Client: My target is a polyhydroxyalkanoic acid system protein from Spongiibacteraceae: MANIQITHDYTMPADELKAKIDELAAEMAGRYQLQCTWSADNCMKFQRSGASGEIRINDGHLALSLKLGMMLGAFKSTIEKDMKKFLIDTIR

My starting antibody Fv is: VH: QVQLLQSGAELVRPGASVTLSCKASGYNFTGYIFHWVKQTPVRGLDWIGAFLPAFDAAASNQKVKGRAILTADKSSSTAYMELRSLTSEDSAVYYCTRTDLFDYFEVWGTGTTVTVSS VL: DVLMTQTPLSLPVSLGGQASISCRSSQSLLDDDGDTPLEWYLQKPGQSPKLLIYKDRNRASGVPDRFSGSGSGTDFTLKISRVETEDLGVYYCFQTVHTPYTFGGGTKLEIK

Where do they meet?

Consultant: Mainly at the target's helical stretch from M70 to F75, with Y32, Q33 and R48 alongside. Binder residues are labelled HC (heavy chain) or LC (light chain), numbered sequentially along each; unlabelled residues are the target's. All structures and binding effects here are computed estimates, not measurements.

Client: Explain what HC I33R, HC A54W and HC A59R do to binding.

Consultant: They are predicted to impair it severely, leaving no reliable pose. HC I33 and HC A59 originally touch F75 and its nonpolar neighbours, where arginines probably fit poorly. Tryptophan might also crowd Y32.

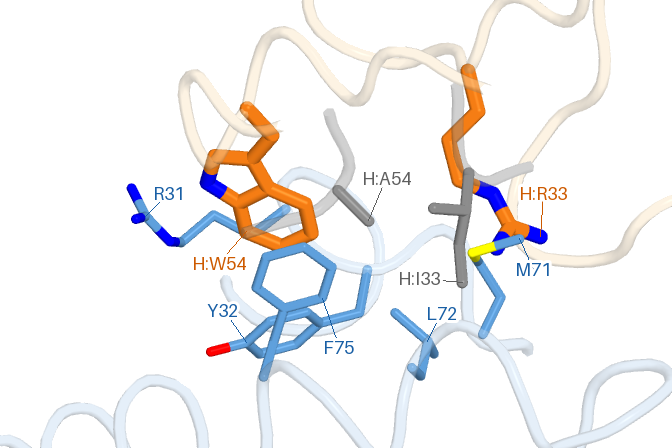
HC I33R and HC A54W near Y32, M71 and F75, with old side chains gray, new ones orange and target residues blue. Here and below, any dashes link polar atoms that lie close in one sampled model; the discussion ignores those that don't recur across predictions.

Client: Do HC F51Y, HC F102L and HC D103N improve or worsen binding?

Consultant: Neither; the prediction is neutral, so the start remains the working design. HC 103 loses its hydrogen bond to the M70 backbone while the leucine reaches S49 and G50, perhaps an even trade. HC 51 only grazes F75 either way.

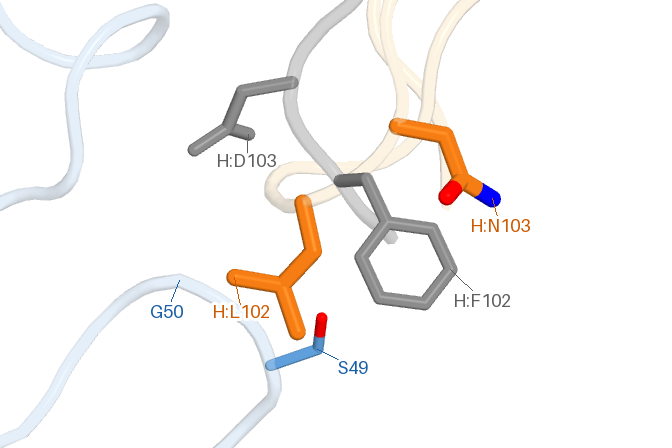
HC D103N and HC F102L near S49 and G50, with the old binder overlaid.

Client: Say what LC Y101W does to the interaction.

Consultant: Nothing notable in the model, and it is not kept. Tryptophan still lies against M71 and A74 but gives up tyrosine's hydrogen bonds to the target backbone.

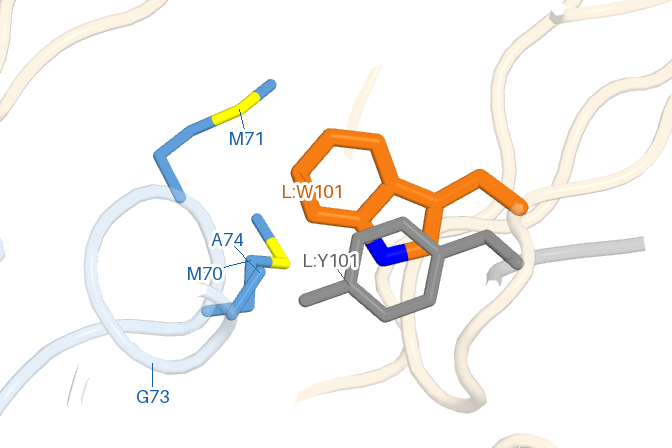
LC Y101W beside M70, M71 and A74.

Client: What do HC A58P, HC A59G and HC F105Y do to binding?

Consultant: They are expected to impair it, and the pose is uncertain. Glycine removes the methyl touching A74 and F75, proline may distort CDR-H2, and tyrosine adds polarity near M71. Any could be responsible.

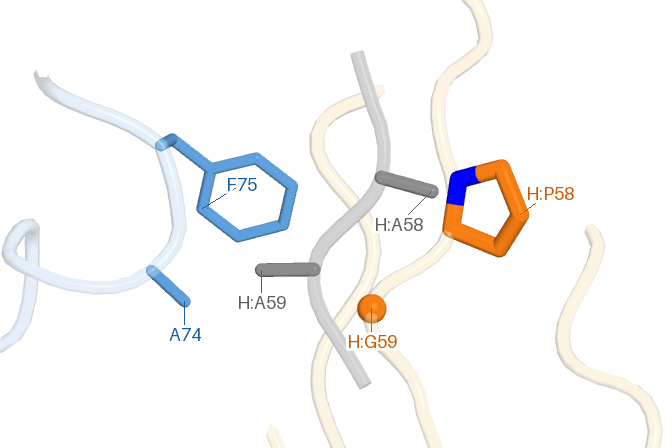
HC A59G and HC A58P near A74 and F75.

Client: Can you tell me whether HC H35V, HC F102L and HC D103I improve or worsen binding?

Consultant: Neither, as modelled, so the working design stays. HC 35 largely withdraws from M71 and HC 103 releases G69 and M70, possibly offset by leucine meeting S49.

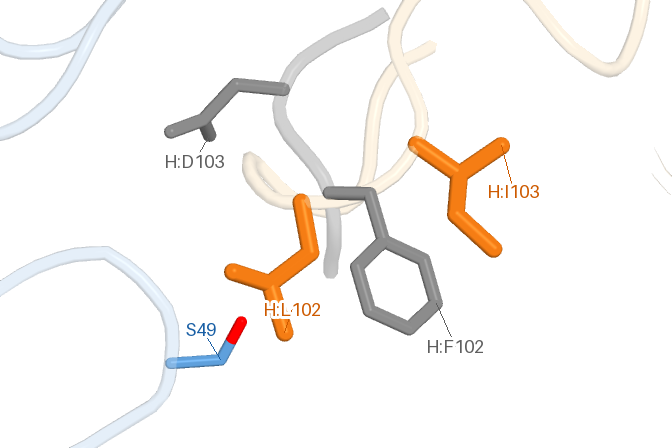
HC D103I and HC F102L near S49, with the old binder overlaid.

Client: Say what HC A57L, HC L101V and LC P37Y do to the interaction.

Consultant: They tighten it in the prediction, and this mutant becomes the working design. The pose shifts. In CDR-H2, HC L57 spans Y32, F75, T78 and I79, where alanine reaches only F75. In CDR-H3, HC V101 gains contact with L72 and a backbone-to-backbone hydrogen bond with M71. LC 37 stays against M70. Fuller hydrophobic packing plausibly helps, though no mutation can be singled out.

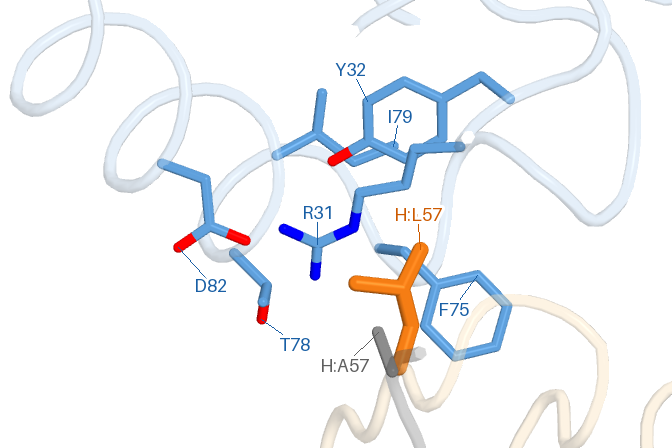
HC A57L among Y32, F75, T78 and I79.

Client: Explain how HC T99S, HC F105Q and LC D31E affect binding.

Consultant: Predicted binding falls sharply, with no trustworthy pose. Glutamine puts a polar group near M71, and the longer glutamate may disturb LC D31's hydrogen bond to the M1 backbone, but the cause is unresolved.

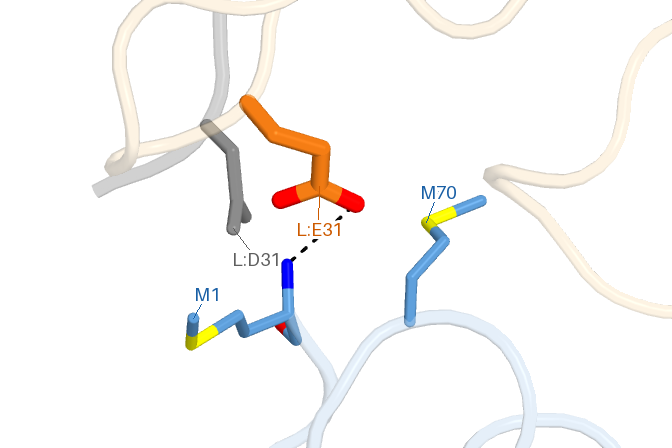
LC D31E near M1 and M70.

Client: Is binding better or worse with HC I33V, HC F102L and LC Y101S?

Consultant: Far worse by the prediction, which cannot place this mutant with confidence. All three side chains shrink, and losing the LC ring against M71 and A74 is one plausible cost.

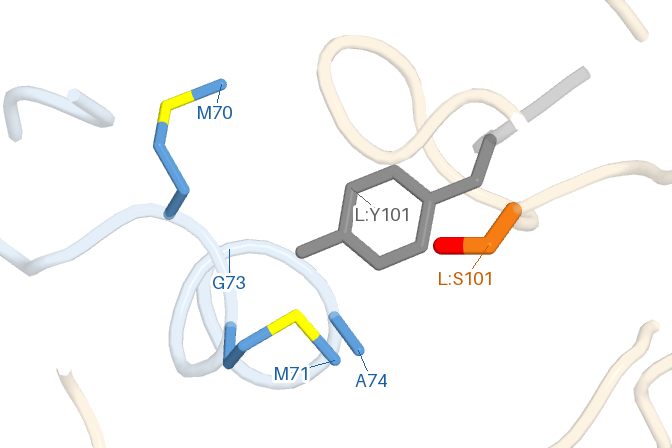
LC Y101S beside M71 and A74.

Client: What does LC Y101W do to the interaction in the current working design?

Consultant: It tightens the modelled interaction and is carried forward. Again, hydrogen bonds go while packing against M71 and A74 stays, so the contacts don't explain the gain. Perhaps the shifted pose suits a larger ring.

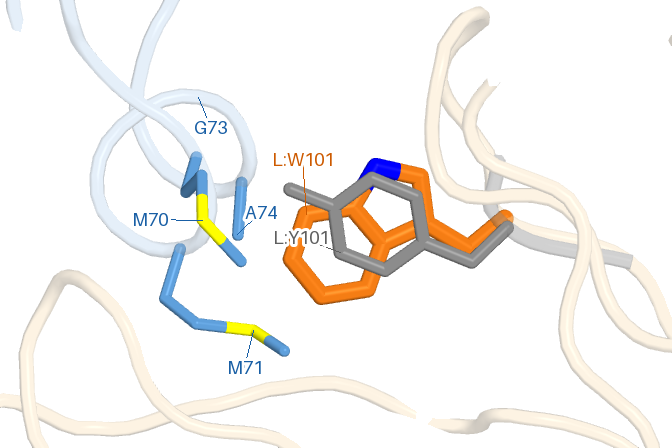
LC Y101W near M70, M71, G73 and A74.

Client: Explain what HC F34Y and HC F55L do to binding.

Consultant: They are predicted to enhance it, and both are kept. HC 55 stays against Y32 and Q33, leaves R48, and gains a backbone hydrogen bond to R31. HC 34 makes no lasting contact either way, though it could act indirectly.

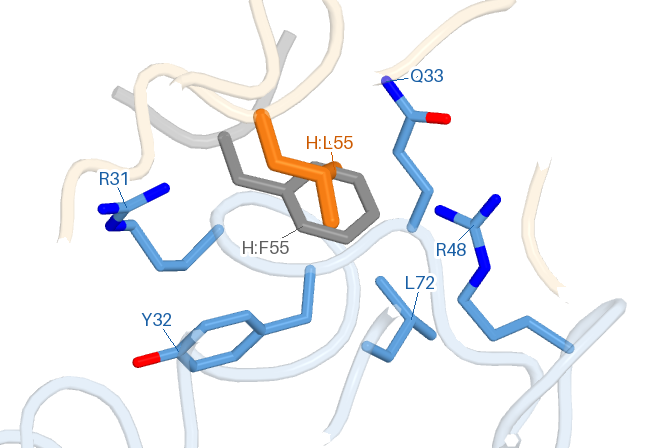
HC F55L near R31, Y32, Q33 and R48.

Client: Do HC D56G, HC Y104L and LC T99S improve or worsen binding?

Consultant: They greatly worsen computed binding, and no dependable pose emerges. The original residues meet R31, M70 and A74 respectively, so several supports may weaken together.

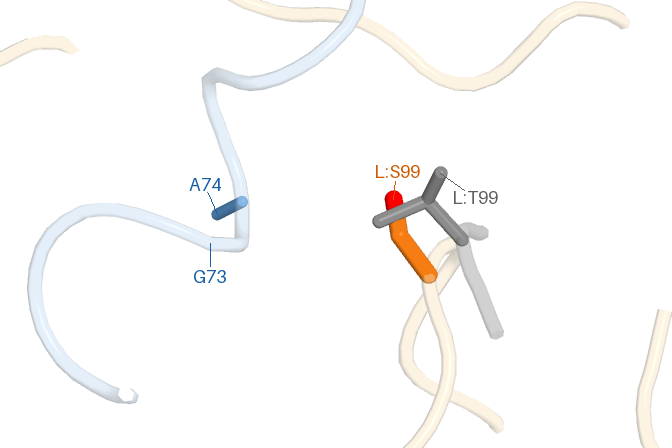
LC T99S near G73 and A74.

Client: Say what LC D31I and LC W101I do to the interaction.

Consultant: They loosen it greatly in the model. LC 31 loses its hydrogen bond to M1, and neighbouring LC D32 loses its own to N3. LC I101 leaves A74 and scarcely reaches M71, again suggesting that this position needs a ring.

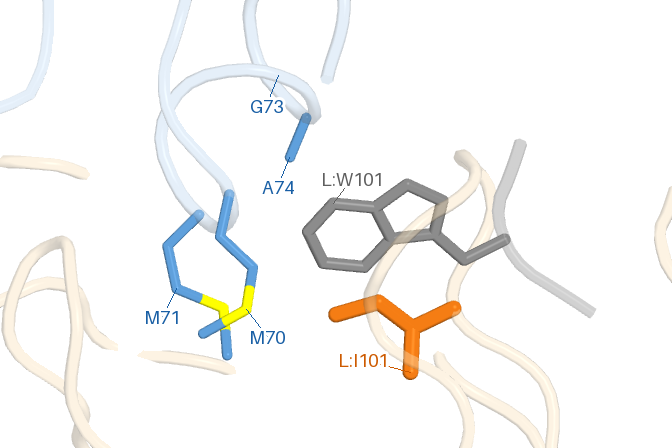
LC W101I beside M71 and A74.

Client: How does HC D100S affect binding?

Consultant: It leaves predicted binding about unchanged and is not adopted. Both side chains merely brush M71.

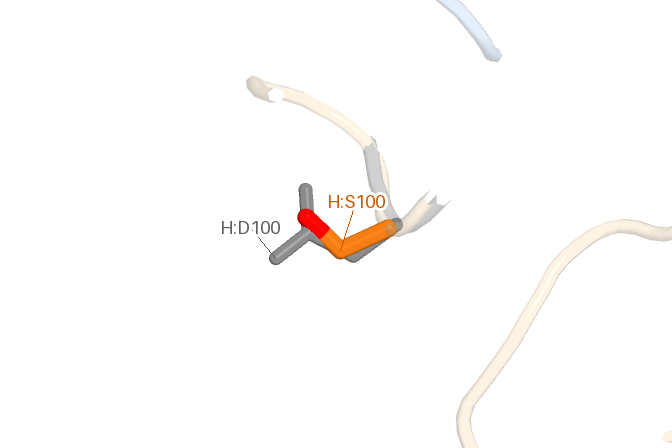
HC D100S, with no target residue close enough to draw.

Client: Does HC D103E improve or worsen binding?

Consultant: It is expected to worsen it considerably. Glutamate settles against M70, but HC T99 loses M71, and HC V101 loses both L72 and its backbone bond with M71. The extra length may displace the loop in this setting.

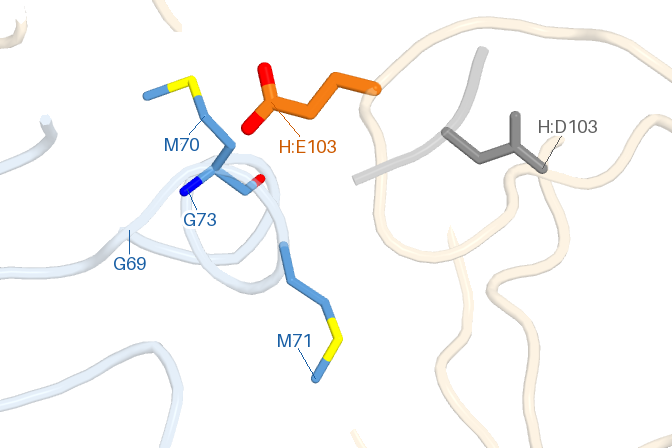
HC D103E near G69, M70 and M71, with the old binder overlaid.

Client: Say what HC T99S, HC D103E and LC T96P do to the interaction.

Consultant: They tighten the predicted interaction, and all are kept. HC S99 retains M71, and LC P96 rests against M70, which threonine only skims. This time glutamate hardly meets the target, and HC V101 keeps its contacts and adds G50. The accompanying mutations may make room for the glutamate.

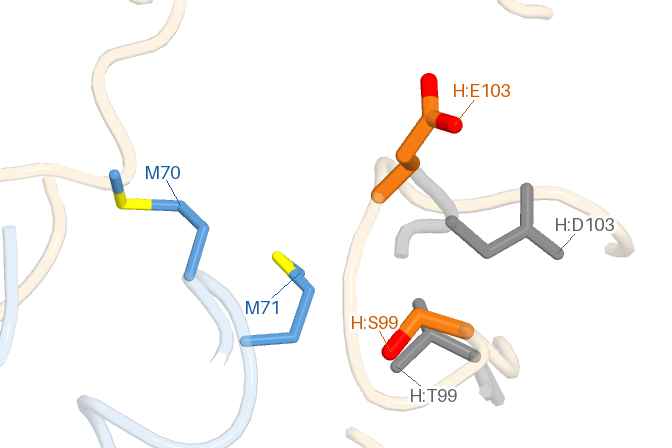
HC T99S and HC D103E near M70 and M71.

Client: Which design comes out best overall?

Consultant: That one, predicted to bind far better than the start, with a confidently modelled interface. It carries HC F34Y, HC F55L, HC A57L, HC T99S, HC L101V, HC D103E, LC P37Y, LC T96P and LC Y101W: VH: QVQLLQSGAELVRPGASVTLSCKASGYNFTGYIYHWVKQTPVRGLDWIGAFLPALDLAASNQKVKGRAILTADKSSSTAYMELRSLTSEDSAVYYCTRSDVFEYFEVWGTGTTVTVSS VL: DVLMTQTPLSLPVSLGGQASISCRSSQSLLDDDGDTYLEWYLQKPGQSPKLLIYKDRNRASGVPDRFSGSGSGTDFTLKISRVETEDLGVYYCFQPVHTPWTFGGGTKLEIK

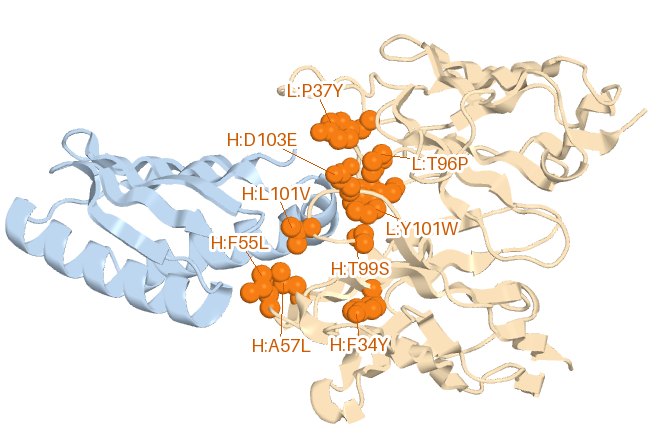
The final complex, with the target pale blue, the binder pale orange and mutated side chains as orange spheres.

Client: What does this target want from a binder?

Consultant: The predictions favor hydrophobic cover from M70 to F75. That means an aromatic ring at LC 101 against M71 and A74, HC I33 and HC F105 around M71, and LC Y37 and LC P96 on M70. They also favor medium aliphatic side chains: leucines at HC 55 and HC 57 around Y32, and valine at HC 101, whose backbone bonds to M71. At the edge, LC D31 and LC D32 supply hydrogen bonds to M1 and N3.

They argue against arginines facing the hydrophobic patch, smaller side chains at LC 101 and added polarity at HC 105, although that evidence comes from combined mutations. They also disfavor HC D103E on its own. Like LC Y101W, it fares differently as the surrounding design changes.